# A minibinder against a nuclear transport factor 2 family protein

The target was a nuclear transport factor 2 family protein from Pseudomonadota.

Target sequence: MNQKQDVLNCEERLRAAMVAGDVETLSELIEDDLVFTGPMGDVTTKTEDLEAHRSRTLQIQQLDLFETALHPVHGFIVAMTKAKLEATYDQHPVSGIFAYTRLWHKGAQGWRVAAGHCSRIGDL

Starting binder sequence: SAYPFSKEEVENMVGAVITEVKRDVARGEGGDPGELRRLIRKAERLLRAIRAARTDDETQDVLRRLMRLLARFPRYRRILRYFYAPI

The predicted pose of the binder on its target:
């Protein structure tokens, strides 16, 4: 088992936790000081992301990861993965194909997402 | 990006903003109600504009106008974060 395999497993844990709205698992997989930007340049904090799940404002029906590539870069493993998303936000449908860059860092408690960005790359 | 948002997606974004601002006005939340009602009127004009859009360029123009409108309203700009993937 190597660090790349560990991060692949973490990417799947993250995916499953998002679909389940599993705030406890999400909290374990995300660093408190997360830096994340979306396709429109907005910044999302760990607290904001967890609250969207906790309140059920964001509900994910399907999230499928594909075309994952992993690159060690200094103390991180960079995961470049694509995702097919079907979700609702506060009664409004959300869908698309997204490309993620996530920086995973291994601390004392395991691997956590420290930073990332997503771009929207297409329709389903 | 090479993949602009669709007309339906932009319409959903504008609609979600209107819904949230109206909810806040009804609850006495989100700030000055006069300012929020002006925001609703402007967003409703964008809703009509996106419904009338015929091209991808017109669609992206409405999205750009929505982003510019929300520049002074971070509470409502954050809603758009969830119209594209979670972290």
């Amino acid at each position: 088992m190597n660090q790349k395999q560990d991060v692949l497993n973490c990417e799947e844990r993250l995916r499953a936790a998002m679909v389940a709205g599993d705030v406890e698992t999400l909290s374990e997989l995300i660093e408190d000081d997360l830096v994340f930007t979306g396709p429109m340049g907005d910044v999302t904090t760990k607290t904001e992301d967890l609250e969207a799940h906790r309140s059920r404002t964001l509900q994910i029906q399907q999230l499928d990861l594909f075309e994952t590539a992993l690159h060690p870069v200094h103390g991180f493993i960079v995961a470049m993965t694509k995702a097919k998303l079907e979700a609702t936000y506060d009664q409004h449908p959300v869908s698309g194909i997204f490309a993620y860059t996530r920086l995973w860092h291994k601390g004392a408690q395991g691997w956590r997402v420290a930073a990332g960005h997503c771009s929207r790359i297409g329709d389903l | 990006s090479a993949y602009p948002f669709s007309k339906e997606e932009v319409e959903n974004m504008v609609g979600a903003v209107i819904t949230e601002v109206k909810r806040d006005v009804a609850r006495g939340e989100g700030g000055d109600p006069g300012e929020l009602r002006r925001l609703i009127r402007k967003a409703e004009r964008l809703l009509r504009a996106i419904r009338a859009a015929r091209t991808d360029d017109e669609t992206q123009d409405v999205l750009r106008r929505l982003m510019r409108l929300l520049a002074r309203f971070p509470r409502y700009r954050r809603i758009l974060r969830y119209f594209y993937a979670p972290i």

All structures and binding effects described here were computed rather than measured, and may be mistaken.

## The terminal loops

The first step made the mutation Ile87Gln at the binder's C-terminus. The starting design could not be placed reliably on the target, so Ile87 had no assignable contacts. The mutation was predicted to favor binding strongly, and the variant became the reference, the best design so far and the basis for further mutations. Gln87 lay against target Met18 and Phe36, hydrogen-bonded to Asp49 and Arg102, and made a backbone hydrogen bond to His53. A long polar side chain probably suited this mixture of nonpolar and charged groups better than a branched hydrocarbon.

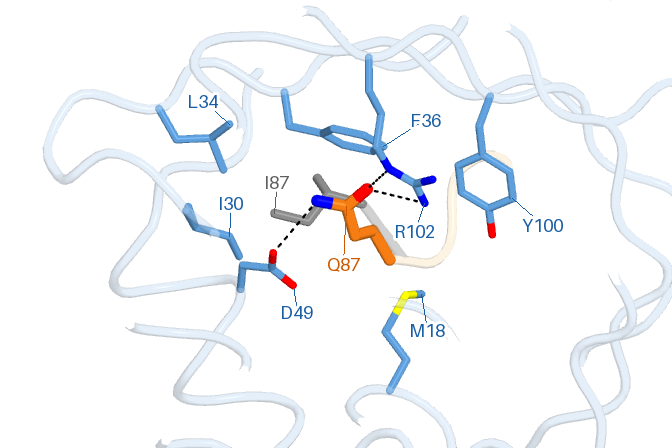
Ile87Gln near target Met18, Phe36, Asp49 and Arg102, with the old side chain gray, the new one orange and target residues blue. These views use one predicted model apiece and draw its polar contacts as dashes; some don't hold up in repeat predictions, and the text doesn't count them.

Ser6Asn changed a residue of the binder's N-terminal loop that had no lasting contact with the target. Against the reference, predicted binding was a tie, and serine stayed. Asn6 only grazed target Asp123, apparently too lightly to matter.

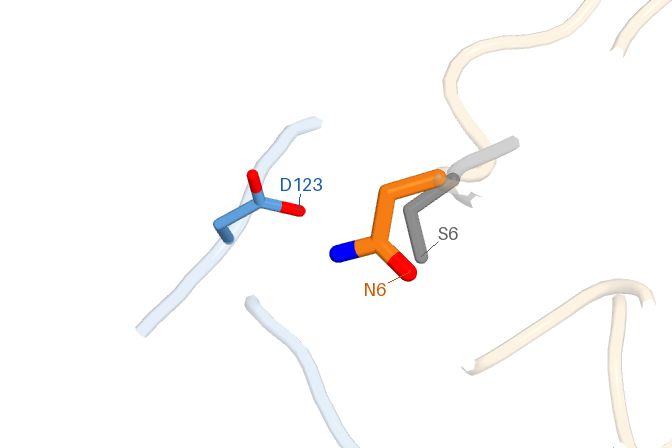
Ser6Asn, shown with target Asp123.

## Helices 3 and 4 and the C-terminal tail

Ile79Tyr replaced a residue of binder helix 4 that rested on target Tyr89. It was likely a large setback and was discarded. The variant had no dependable placement on the target, so its contacts could not be read. The larger ring may not have fitted the space occupied by isoleucine.

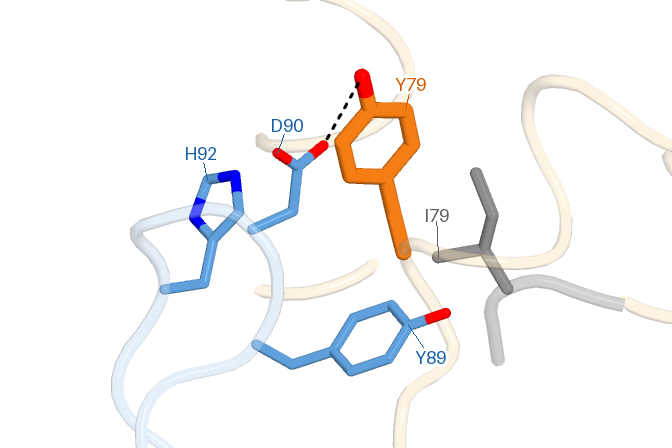
Ile79Tyr, shown with target Tyr89, Asp90 and His92.

In binder helix 3, Met67Phe altered a side chain that leaned on target Met40. The variant was predicted to preserve affinity, and the reference was unchanged. Phe67 met the same methionine, suggesting that either hydrophobic side chain could supply this contact.

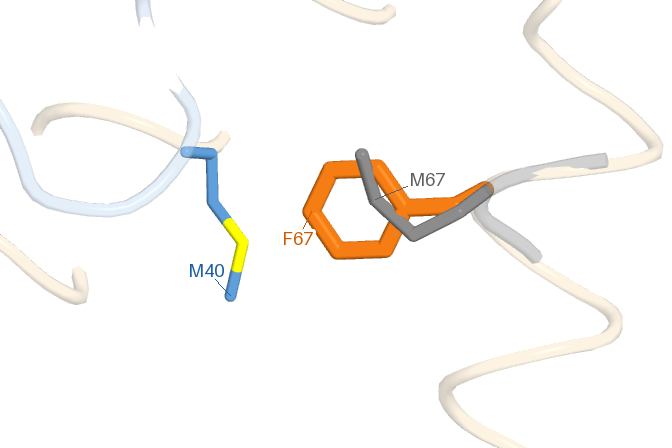
Met67Phe, shown with target Met40.

The next step combined Arg81Lys and Gln87Thr. Binder Arg81, in helix 4, had a hydrogen bond to target Thr44 and a salt bridge with Glu48, while binder Gln87 held the site around target Phe36. Together the mutations were predicted to disfavor binding, and neither was kept. Lys81 retained arginine's interactions and added packing against target Asp42 and Thr44. Thr87 kept target Phe36, Asp49 and His53 but lost Met18 and Arg102, and binder Phe5 left target Arg120. Threonine's shorter reach was a plausible cause, although neither mutation was tried alone.

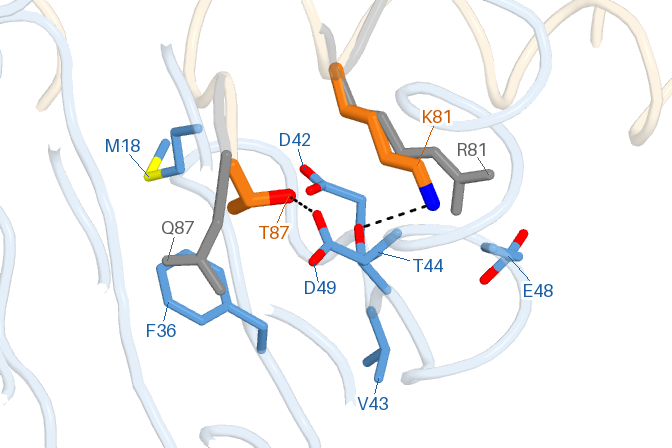
Arg81Lys and Gln87Thr, with target Met18, Phe36, Asp42, Thr44, Glu48 and Asp49.

Arg78Tyr exchanged a helix 4 arginine that formed a salt bridge with target Glu48. The predicted advantage went to the reference, which kept its arginine. Tyr78 found no stable partner on the target, so the cost probably came from removing a positive charge beside an acidic patch.

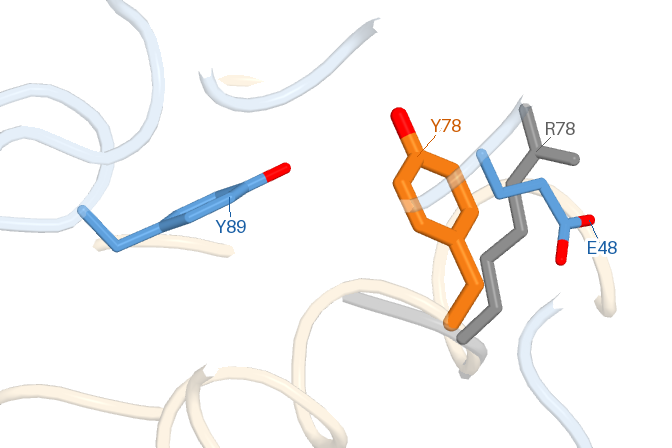
Arg78Tyr, shown with target Glu48 and Tyr89.

Arg81Met was then paired with Pro86Ala. Binder Arg81 engaged target Thr44 and Glu48; Pro86, in the binder's tail, sat against target Leu85 and Phe98 and made a backbone hydrogen bond to Tyr100. The pair was likely a setback and was dropped. Met81 traded the polar interactions for packing against target Gly38 and Asp42, and Ala86 kept only the backbone bond.

Elsewhere, binder Arg78, Leu80 and Tyr84 gained contacts with target Glu48, Met40 and Arg120, respectively, while binder Asn12 and Phe83 lost packing against target Pro93 and His92. The missing charge, the missing proline ring or both could have been responsible.

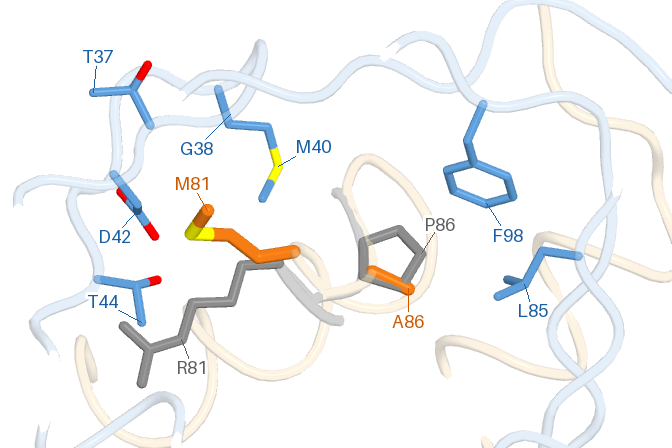
Arg81Met and Pro86Ala, with target Gly38, Asp42, Thr44, Leu85 and Phe98.

Tyr84Arg replaced a helix 4 residue that lay on target Pro39 and Met40 and hydrogen-bonded to Asp42. The variant was predicted to lower affinity sharply and was set aside. No trustworthy complex emerged. Although arginine can pair with aspartate, it probably could not replace an aromatic ring against this nonpolar loop.

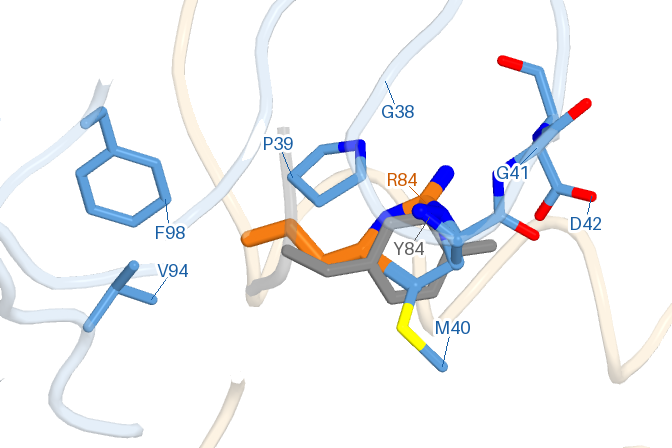
Tyr84Arg, shown with target Pro39, Met40 and Asp42.

## The target's Pro93 region and C-terminal end

In binder helix 1, Asn12Val changed a residue that touched target Pro93 and hydrogen-bonded to its backbone. The mutation was predicted to disfavor binding strongly, and asparagine stayed. The variant could not be positioned with confidence. Valine's side chain cannot donate a hydrogen bond and is only modestly suited to helices, either of which may have mattered.

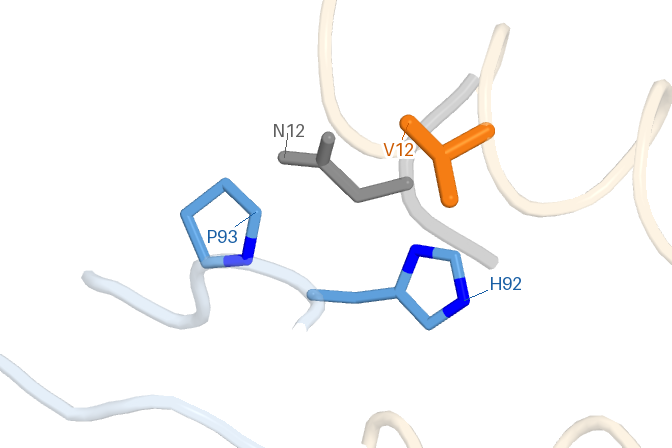
Asn12Val, shown with target His92 and Pro93.

Tyr3Glu altered the binder's N-terminal loop, where tyrosine rested on target Gly122 and Asp123 and hydrogen-bonded to the latter. The computed comparison with the reference ended level, and tyrosine was retained. Glu3 touched only target Gly122, and binder Phe83 lost contact with target His92. The tyrosine's hold on the target's last residue therefore seemed to contribute little.

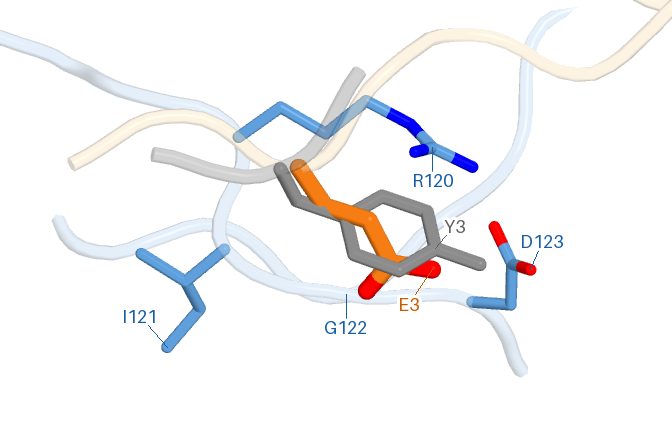
Tyr3Glu, shown with target Gly122 and Asp123.

Phe83Leu changed a helix 4 side chain nestled against target Tyr89, His92 and Val94. It was likely a major setback and was not carried forward. The modelled binder no longer had a well-defined position. Hydrophobicity alone appeared insufficient here, perhaps because leucine lacks the broad, flat face of phenylalanine.

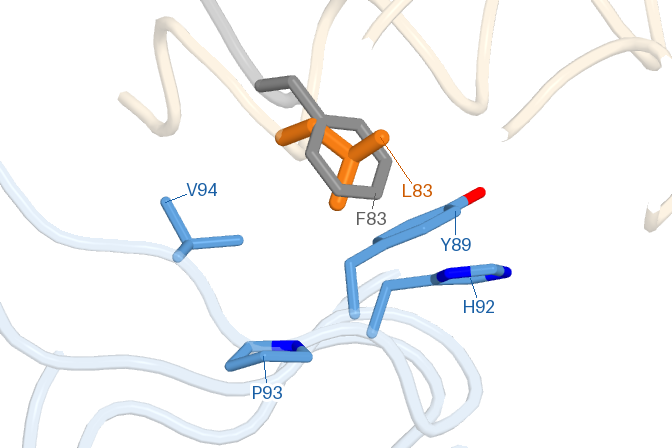
Phe83Leu, shown with target Tyr89, His92 and Val94.

Phe5Met replaced a ring in the binder's N-terminal loop that lay against target Arg120. The variant was predicted to enhance affinity and became the reference. Met5 kept that contact. Binder Leu80 gained packing against target Met40, binder Tyr84 formed a backbone-to-backbone hydrogen bond with target Arg120, and binder Phe83 left target His92. Flexible methionine may have let the neighboring segments settle, but the same gains had appeared with Arg81Met and Pro86Ala, so they did not fully explain the result.

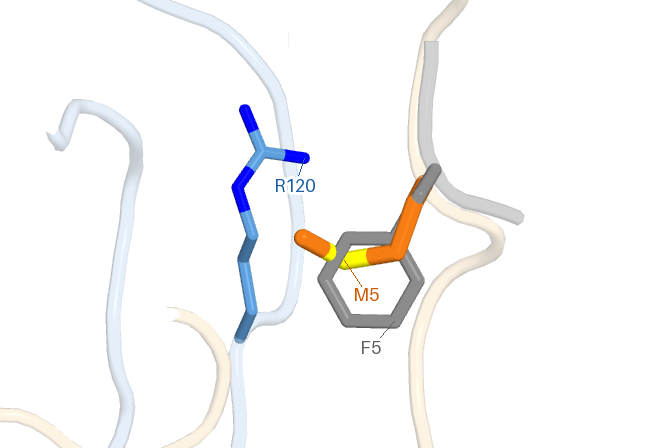
Phe5Met, shown with target Arg120.

## Helices 1 and 4 against the target's loops

Arg77Leu and Tyr82Met were made together in helix 4. Binder Arg77 formed a salt bridge with target Asp42 and a hydrogen bond to the backbone of Met40, while binder Tyr82 touched target Ala52 and Tyr89. The combination was predicted to weigh heavily against binding and was rejected. Leu77 made no persistent contact, whereas Met82 kept tyrosine's partners and added target Leu58. Binder Phe83 also lost target Tyr89. The loss of arginine's polar interactions offered a likely explanation, though a cost from Tyr82Met could not be excluded.

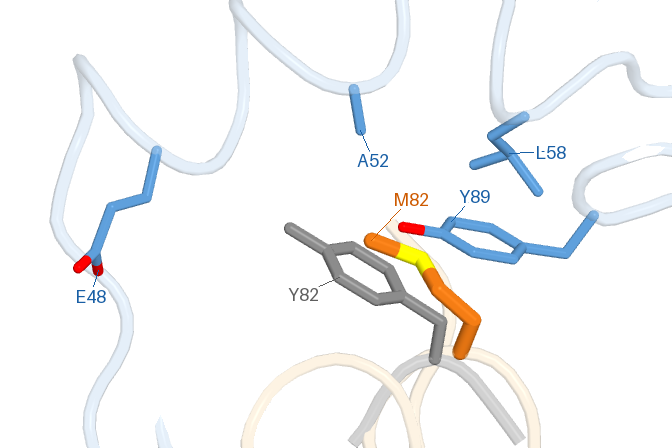
Tyr82Met, shown with target Ala52, Leu58 and Tyr89.

Another step joined Ala16Asn in helix 1 with Leu80Tyr in helix 4. The alanine sat against target His92 and the leucine against target Met40. In predicted binding, the reference held a large advantage and remained in place. The variant gave no reliable arrangement of the two chains. Both mutations enlarged residues already in contact, so crowding at either site was possible.

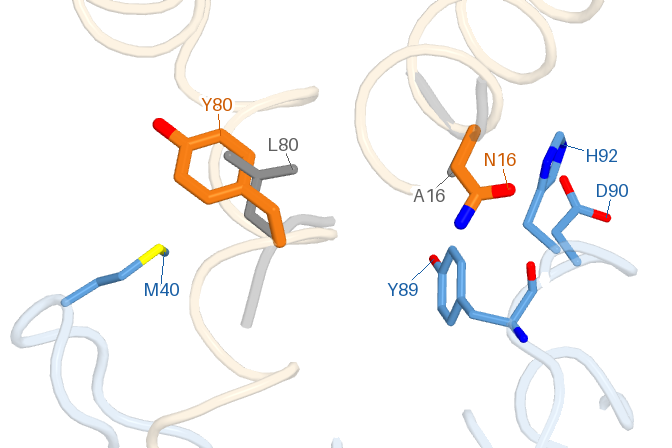
Ala16Asn and Leu80Tyr, with the variant laid onto the earlier design's pose, near target Met40, Tyr89 and His92.

Asn12Met returned to the binder asparagine that hydrogen-bonded to the backbone of target Pro93. It was likely a severe setback, and the reference stood. As with valine, the binder's placement was uncertain. Because methionine is unbranched and comfortable in helices, the missing side-chain hydrogen bond became the simplest explanation for both results.

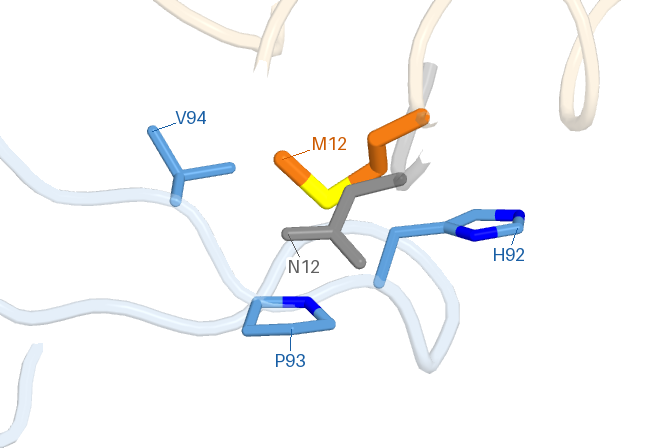
Asn12Met, shown with target His92, Pro93 and Val94.

## Around the target's aspartates

Ser6Asn was tried again, now with Glu20Ala in helix 1. In this reference, binder Ser6 only brushed target Asp123, and binder Glu20 lay near the similarly charged target Asp90. The variant was computed to enhance affinity, and both mutations entered the reference. Asn6 hydrogen-bonded to target Asp123, Ala20 scarcely reached target Asp90, and binder Glu9 gained a hydrogen bond to the backbone of target Ser95. Relief of charge repulsion was a plausible reason, since Ser6Asn alone had been neutral. That comparison used an earlier reference, however, so the new bonds may also have contributed.

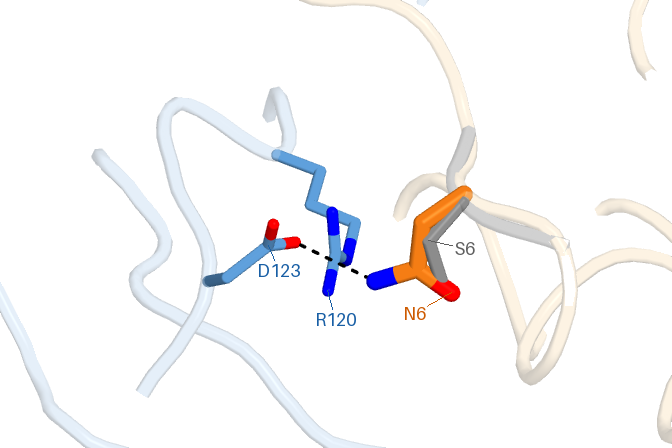
Ser6Asn, shown with target Arg120 and Asp123.

Gln87His revisited the binder's last residue, which touched target Met18 and Phe36 and hydrogen-bonded to Asp49, Arg102 and His53. Its predicted influence on binding was neutral, and glutamine stayed. His87 lay against target Phe36 and Asp49 and kept the backbone bond to His53. Glutamine's exact contacts thus seemed dispensable, provided that a polar side chain of sufficient size filled the site.

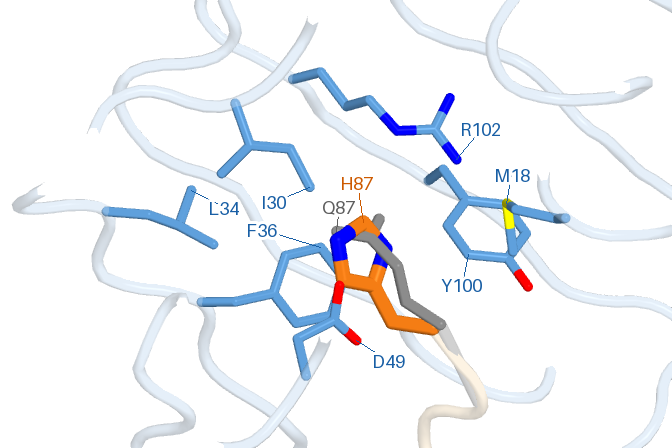
Gln87His, shown with target Met18, Phe36, Asp49 and Arg102.

Arg23Lys exchanged a helix 1 residue that formed a salt bridge with target Asp90. Variant and reference tied in predicted binding, so arginine was retained. Lys23 preserved the bridge, and binder Thr19 gained packing against target His92. Either positive side chain appeared adequate.

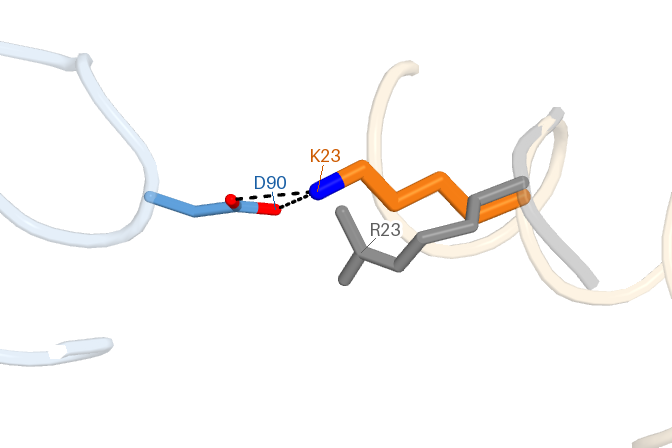
Arg23Lys, shown with target Asp90.

## The interface as a whole

The best design of the series carried Phe5Met, Ser6Asn, Glu20Ala and Ile87Gln, and was predicted to bind far better than the start.

Final binder sequence: SAYPMNKEEVENMVGAVITAVKRDVARGEGGDPGELRRLIRKAERLLRAIRAARTDDETQDVLRRLMRLLARFPRYRRILRYFYAPQ

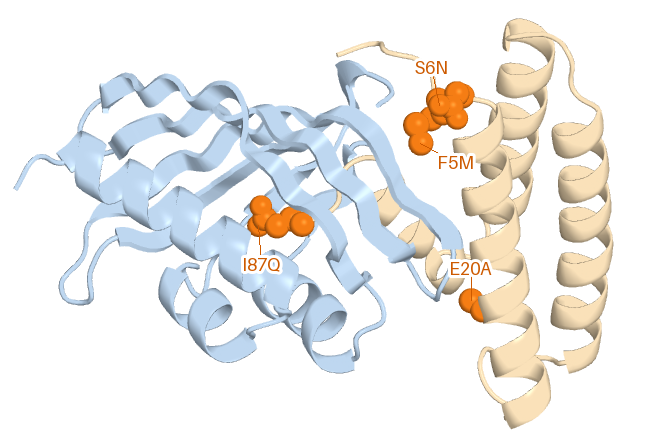
The whole final complex, with the target pale blue, the binder pale orange and the side chains that differ from the start as orange spheres.

The predictions favored a binder whose fourth helix fitted closely against the target's loops, with Ile79 on target Tyr89, Phe83 on target Tyr89 and Val94, and Tyr84 on target Pro39 and Met40. At binder position 87 they preferred a sizeable polar residue, glutamine or histidine. At position 12 they preferred asparagine, able to hydrogen-bond to the target backbone, and at position 5 methionine over phenylalanine.

They also favored positive charge facing the target's acidic residues. The clearest case was binder Arg78, although its salt bridge was not among the final model's contacts. Support for keeping binder Ala16, Arg77, Leu80, Arg81, Tyr82 and Pro86, and for removing the acid at position 20, came only from paired mutations. Binder positions 3, 6, 23 and 67 tolerated the alternatives tried.

The changes to avoid, on these predictions, were a bulky ring at binder position 79, loss of the aromatic ring at 83 or 84, a nonpolar side chain at 12 or 87, loss of positive charge along helix 4, and probably a negative charge beside target Asp90.